A nanobody against a Synergistota acylphosphatase

An exposed stretch of beta sheet poses an awkward chemical problem: its greasy side chains lie right beside charged ones, and a binder must cover the first without stranding the second. On this Synergistota acylphosphatase, leucine, valine and methionine share the site with arginines and acids. The binder is a 113-residue nanobody. All structures and binding outcomes here come from computer prediction, and none from an experiment.

Target: MTLIRKRFLVMGTVQGVGFRHFAARMAMKFGVTGWVRNLPDGAVEVHAQGEREAMDKMEQWLRKGPSSATVTRLVVLETPLKDGESSFAIRHH

Starting nanobody: DVQLVESGGGLVQPGGSLRLSCAASESIAGIKVMAWYRQGPGEQRELVAVIADDGFTWYADSVKGRFTISRDNAKNMVYLLMSNLRPEDTAVYYCNRGDLEPWGQGTQVTVSS

Predicted complex (target, then binder):
Amino acid sequence: MTLIRKRFLVMGTVQGVGFRHFAARMAMKFGVTGWVRNLPDGAVEVHAQGEREAMDKMEQWLRKGPSSATVTRLVVLETPLKDGESSFAIRHH
Amino acid sequence: DVQLVESGGGLVQPGGSLRLSCAASESIAGIKVMAWYRQGPGEQRELVAVIADDGFTWYADSVKGRFTISRDNAKNMVYLLMSNLRPEDTAVYYCNRGDLEPWGQGTQVTVSS
């Protein structure tokens, strides 16, 4: 019922390991909308929106990542909601 | 609610330096993340730098190597030292404990030749 939105900065060995594709699959599984991209510094940036329970599952997954990744830090920032967001996309620069 | 007041902005020439300050009305020692944002003319507010309570820092690529965020928990202050400023750094700068309401008034930084 009540949506929340967060921005995540995911650090570690997280690029080149399928992280973005796994994040999109998990977002679909949990019912989370938003998007993911690689940052130039080697981090992965995730914007995610959903109900509290779904967002907790997404955050918990992001702290670990897929088995191919090593997540060393997750920075979490609450953000304003985005109206009309209905999917989770992989963005490329 | 913690009130945050930004200061230290001004007009500088390209290549110049400024130190922005963020004064908190209450202790920041228990606040996990403090951040600086900026909003240029006609632009969305963007995240510039982050400092966590354990000293971890992160910087947007556009400012990396030129800006330094710091916090002084004893003084309830967060700082942004800006060096080698460029015209594209012109913006109102805000500090926040995330991307949360309410926002302060911000402090204007103008870089022009």
């Amino acid at each position: 019922m009540t949506l929340i939105r967060k921005r995540f900065l995911v650090m570690g060995t997280v690029q080149g390991v399928g992280f973005r594709h796994f994040a999109a699959r998990m977002a679909m599984k949990f019912g989370v909308t938003g998007w993911v991209r690689n940052l130039p510094d080697g981090a992965v940036e995730v914007h995610a929106q959903g109900e509290r329970e779904a967002m907790d599952k997404m955050e918990q997954w992001l702290r670990k990542g897929p088995s191919s990744a090593t997540v060393t830090r997750l920075v979490v920032l609450e953000t304003p909601l985005k109206d009309g967001e209905s999917s989770f996309a992989i963005r490329h620069h | 609610d913690v009130q945050l007041v930004e200061s230290g902005g001004g007009l500088v020439q390209p290549g110049g330096s400024l130190r922005l300050s963020c004064a908190a009305s209450e202790s920041i020692a228990g606040i996990k993340v403090m951040a600086w944002y900026r909003q240029g003319p006609g632009e969305q507010r963007e995240l510039v730098a982050v400092i966590a309570d354990d000293g971890f820092t992160w910087y947007a690529d556009s400012v990396k190597g030129r800006f330094t965020i710091s916090r002084d928990n004893a003084k309830n202050m967060v700082y942004l030292l800006m060096s080698n400023l460029r015209p594209e750094d012109t913006a109102v700068y805000y500090c926040n404990r995330g991307d949360l309401e309410p926002w302060g008034q911000g402090t204007q930084v103008t870089v022009s030749s």

Residues are numbered sequentially along each chain, not by an antibody scheme. At the start, the nanobody's CDR2 faces target L9, M11, D41, R73 and V75, its framework rests on target R7, P40 and L77, and its CDR3 meets target E78 and T79. Each step alters the nanobody and is compared with the baseline, the best design so far.

Q: A52 in CDR2 only grazes target R73. What does A52→Q do?

A: The modelled interaction gets much stronger, and Q52 enters the baseline. Glutamine hydrogen-bonds to R73, probably because it has the reach and polar tip that alanine lacks.

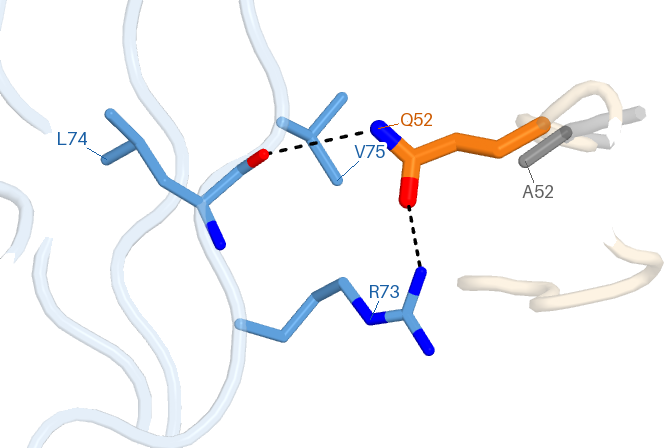
A52→Q beside target R73, L74 and V75, with the old side chain gray, the new one orange and target residues blue. Only one of the repeated predictions is pictured each time, with dashes for its possible hydrogen bonds; the discussion ignores those that don't recur across predictions.

Q: L100 in CDR3 lies against target E78 and T79. How does L100→Q fare?

A: It ranks lower. Glutamine keeps the contact with E78 but loses T79, suggesting that a nonpolar side chain fits this spot better.

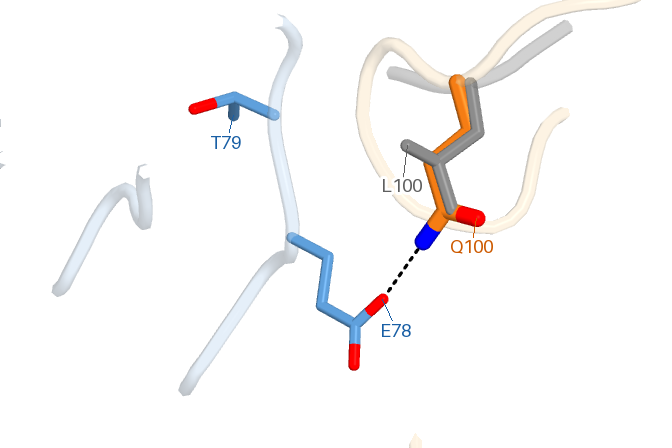
L100→Q with target E78 and T79.

Q: D54 in CDR2 forms a salt bridge with target R73. What follows from D54→A?

A: The substitution is predicted to be strongly deleterious. Alanine has no lasting contact, Q52 trades its hydrogen bond to R73 for packing on target V75, and binder K32 nears the like-charged target R63. Binder D53 pairs with R73 instead, but apparently cannot stand in for D54.

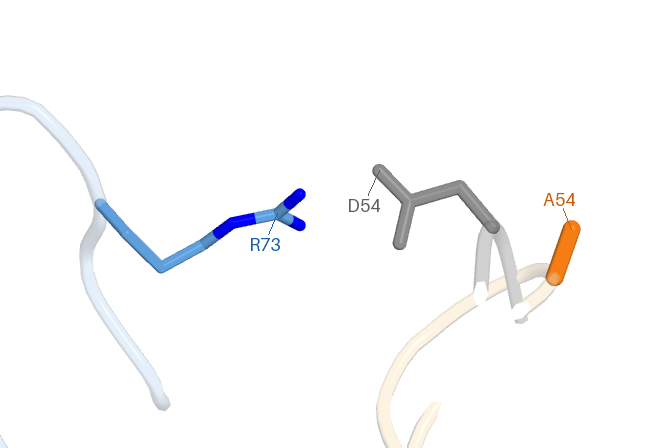
D54→A with target R73.

Q: In CDR3, G98 brushes target L77 and E78, and D99 brushes E78. What about G98→D with D99→F?

A: The pair underperforms badly in silico. The model cannot place this binder reliably, so contacts offer no explanation. An acid next to target E78 or a bulky ring at 99 could each be responsible.

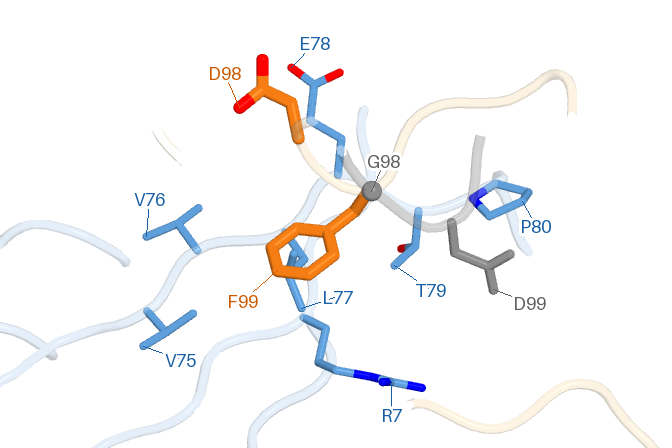
G98→D and D99→F laid onto the earlier pose, with target R7 and V75 through P80.

Q: What happens when D54, the partner of target R73, undergoes D54→N?

A: The modelled interaction gets much weaker. Asparagine hardly reaches R73, and Q52 loses its hydrogen bond there too. Since asparagine is nearly aspartate's shape, the missing charge is the likely cause.

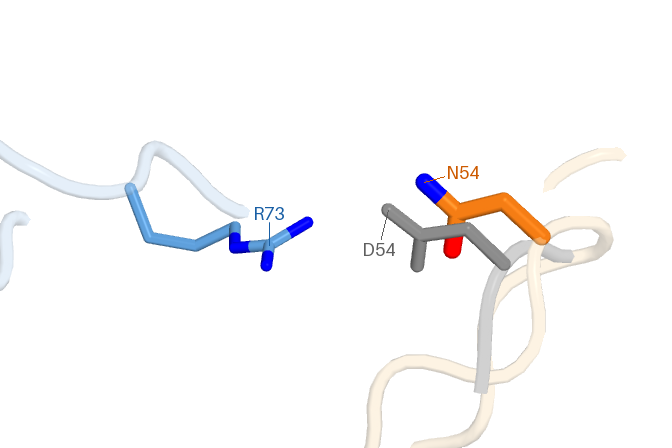
D54→N with target R73.

Q: And D54→W, which puts an aromatic ring in place of the acid paired with target R73?

A: This ranks far lower. Tryptophan can stack against arginine, but here it finds no stable contact. A new salt bridge from binder K64 to target D41 does not appear to compensate.

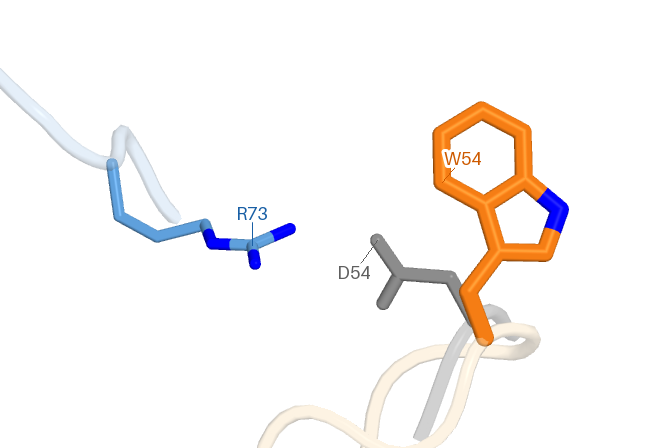
D54→W with target R73.

Q: In CDR2, V50 rests on target V75 and Q52 hydrogen-bonds to target R73. How do V50→F and Q52→V fare together?

A: They are predicted to be highly deleterious. F50 touches target L9 as well as V75, while V52 only skims R73 and V75. The lost hydrogen bond plausibly outweighs the added packing, though the ring may also crowd the interface.

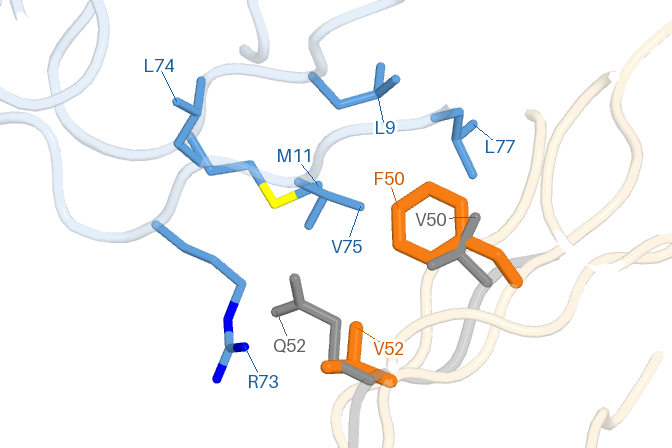
V50→F and Q52→V with target L9, M11, R73, L74, V75 and L77.

Q: L100 sits against target E78 and T79. What does its isomer do, in L100→I?

A: It outperforms the baseline in silico and is carried forward. Isoleucine touches the same residues, so the contacts do not explain the gain. Its branch near the backbone may suit this stretch of CDR3.

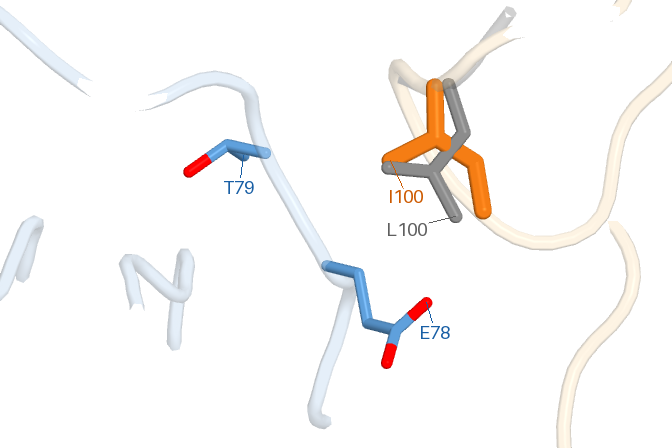
L100→I with target E78 and T79.

Q: D54 still pairs with target R73. What is the effect of D54→I?

A: Predicted binding is much weaker. Isoleucine makes only glancing contact with R73, and the Q52 hydrogen bond disappears. The acid may help hold the arginine where Q52 can reach it.

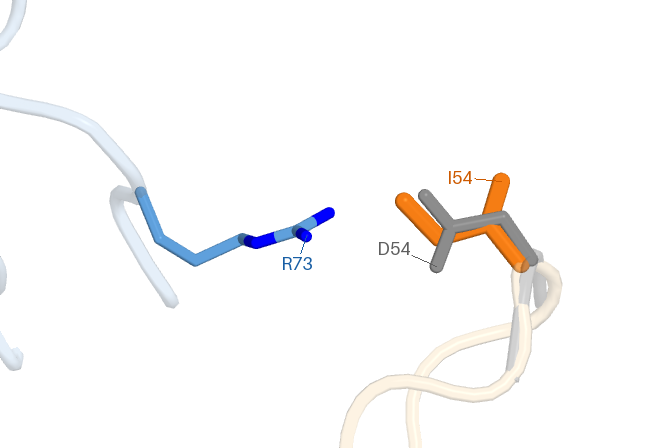
D54→I with target R73.

Q: G98 skims target L77 and E78, while D99 now shares a backbone hydrogen bond with E78 and lies on target T79 and P80. What comes of G98→S with D99→A?

A: The design ranks lower. Serine packs against E78 and hydrogen-bonds to its backbone. A99 keeps its own backbone bond but leaves T79 and P80. In CDR2, V50 loses target V75 and Q52 loses a bond to the backbone of target L74. Trimming D99 may be the cost, but the substitutions are not separated.

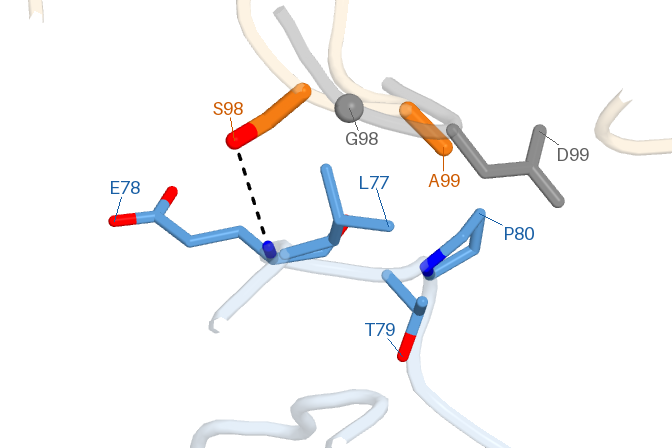
G98→S and D99→A with target L77, E78, T79 and P80.

Q: G98 lightly touches target L77 and E78, and E101 in CDR3 has no lasting contact. What about G98→S with E101→P?

A: The pair is predicted to be beneficial, and both join the baseline. S98 packs against E78, and P101 just reaches target P80. D99 gains a salt bridge with target R7 and a hydrogen bond to target T79, while I100 takes over its contact with P80. Replacing glycine and adding proline could both stiffen the loop in a useful shape, so neither can be credited alone.

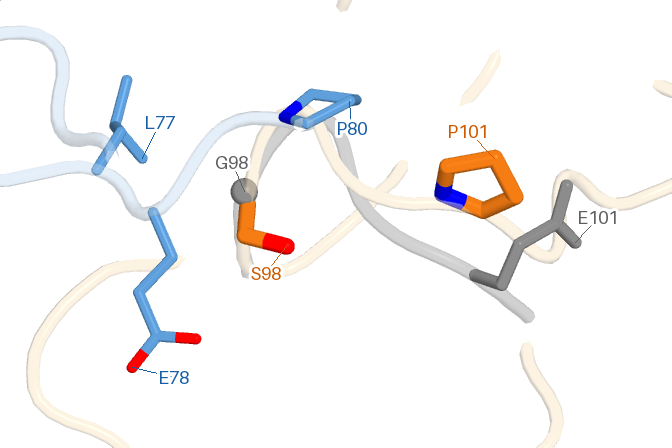
G98→S and E101→P with target L77, E78 and P80.

Q: V50 leans on target V75. What does V50→T change?

A: It is predicted to be roughly neutral, and valine stays. Threonine still meets V75, although binder F56 no longer does. Its similar size and branching probably explain the tolerance.

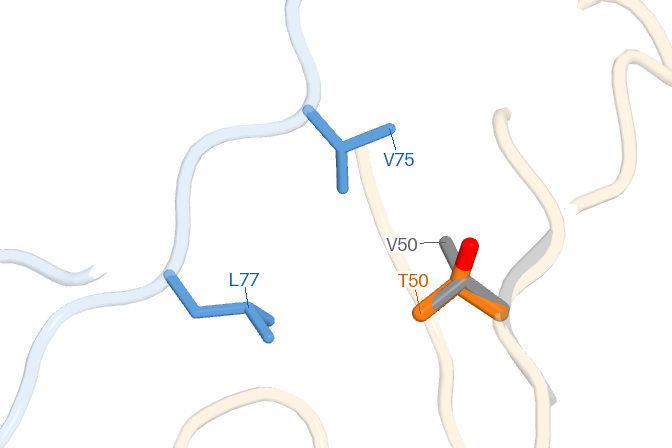
V50→T with target V75 and L77.

Q: V33 in CDR1 contacts target L77, and D54 pairs with target R73. How does V33→F with D54→Q fare?

A: It underperforms in silico. F33 spreads across target V75, V76 and L77, but Q54 holds no contact, and binder K32 approaches the like-charged target R63. The drop is smaller than with the earlier D54 substitutions, so the ring may offset some of the loss, though it is not tested alone.

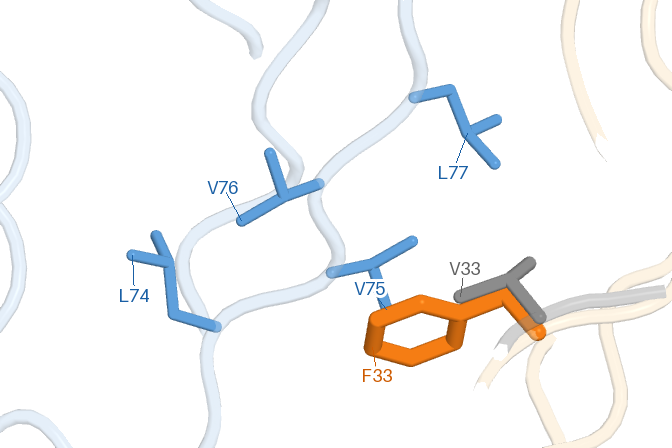
V33→F with target L74, V75, V76 and L77.

Q: V50 touches target V75, and F56 in CDR2 covers target M11, R73 and V75. What follows from V50→I with F56→V?

A: The modelled interaction weakens sharply. I50 stays on V75, but V56 reaches only R73. Framework L47 loses target L77, and Q52 loses its bond to R73. Removing the broad ring is the likelier cause, although I50 may contribute.

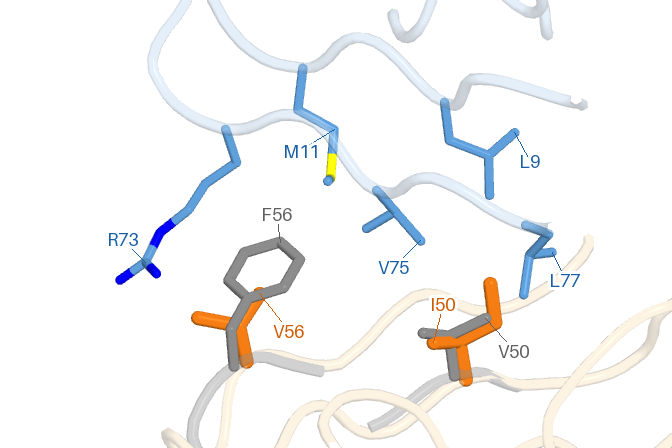
V50→I and F56→V with target L9, M11, R73, V75 and L77.

Q: R97 in CDR3 grazes target L77, while D99 engages target R7, T79 and the E78 backbone. What do R97→M and D99→H do?

A: Together they rank lower. Methionine likewise only grazes L77. Histidine packs against and hydrogen-bonds to E78 but gives up R7 and T79. The backbone bond shifts to S98, which stops packing on E78, and I100 leaves target P80. Losing the acid's network is a plausible reason, but losing R97 may matter too.

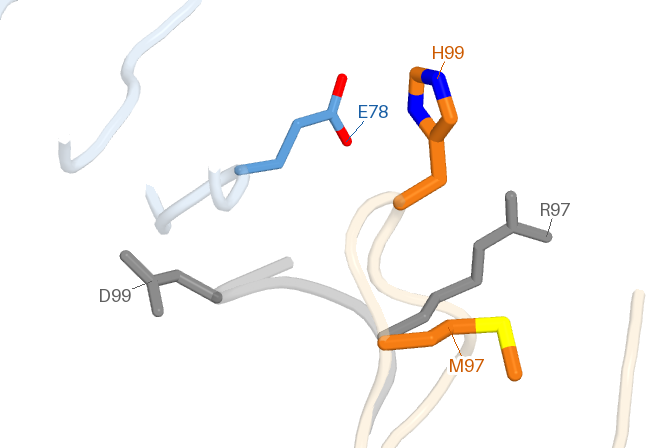
R97→M and D99→H with target E78, the old binder laid onto the new pose.

Q: D54 pairs with target R73, and S98 rests against target E78. What about D54→W with S98→H?

A: The combination is predicted to be severely deleterious, and no trustworthy pose emerges to explain why. D54→W is already costly alone, so the histidine's share is unclear.

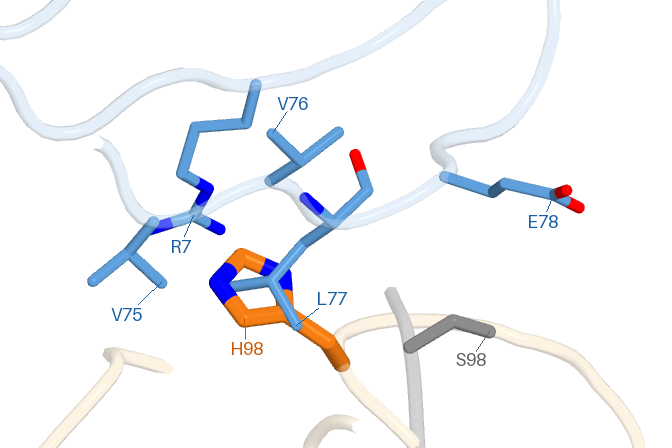
S98→H laid onto the earlier pose, with target R7, V75, V76, L77 and E78.

Q: R97 makes only faint contact with target L77. What does R97→F do?

A: The modelled interaction gets weaker. The ring gets no better hold on L77, and D99 loses its hydrogen bond to target T79. Arginine may support the loop's shape indirectly.

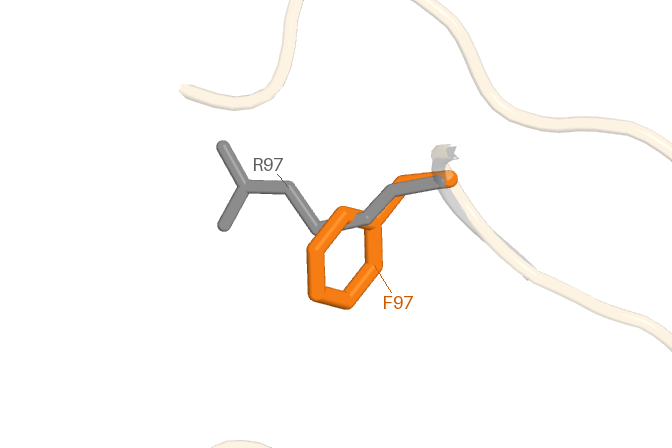
R97→F, with no target residue close enough to be drawn.

The best design overall carries A52→Q, G98→S, L100→I and E101→P. It ranks far higher than the start, and its interface is predicted with confidence.

Final nanobody: DVQLVESGGGLVQPGGSLRLSCAASESIAGIKVMAWYRQGPGEQRELVAVIQDDGFTWYADSVKGRFTISRDNAKNMVYLLMSNLRPEDTAVYYCNRSDIPPWGQGTQVTVSS

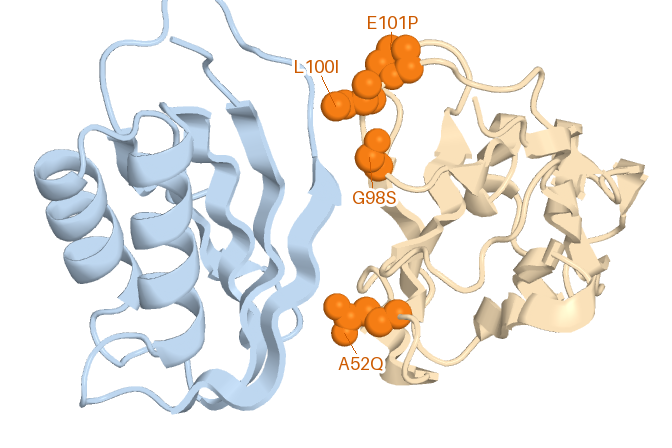
The final complex, with the target pale blue, the binder pale orange and side chains that differ from the start as orange spheres.

So what does this target want? The predictions favor two polar partners for target R73: aspartate at binder position 54 and glutamine at 52. Beside them, they favor keeping the aromatic F56 and W58 over target L9, M11 and V75, with V33 and L47 on target L77. Position 50 accepts a small branched side chain, valine or threonine.

Along target E78 to P80, the favored CDR3 has serine at 98 together with proline at 101, isoleucine at 100, and an aspartate at 99 that binds target R7, T79 and the E78 backbone. The predictions argue most clearly against an uncharged residue at 54, and also against glutamine at 100 or phenylalanine at 97. From paired substitutions only, they caution against replacing D99, shrinking F56 or giving up Q52's hydrogen bond for extra nonpolar packing.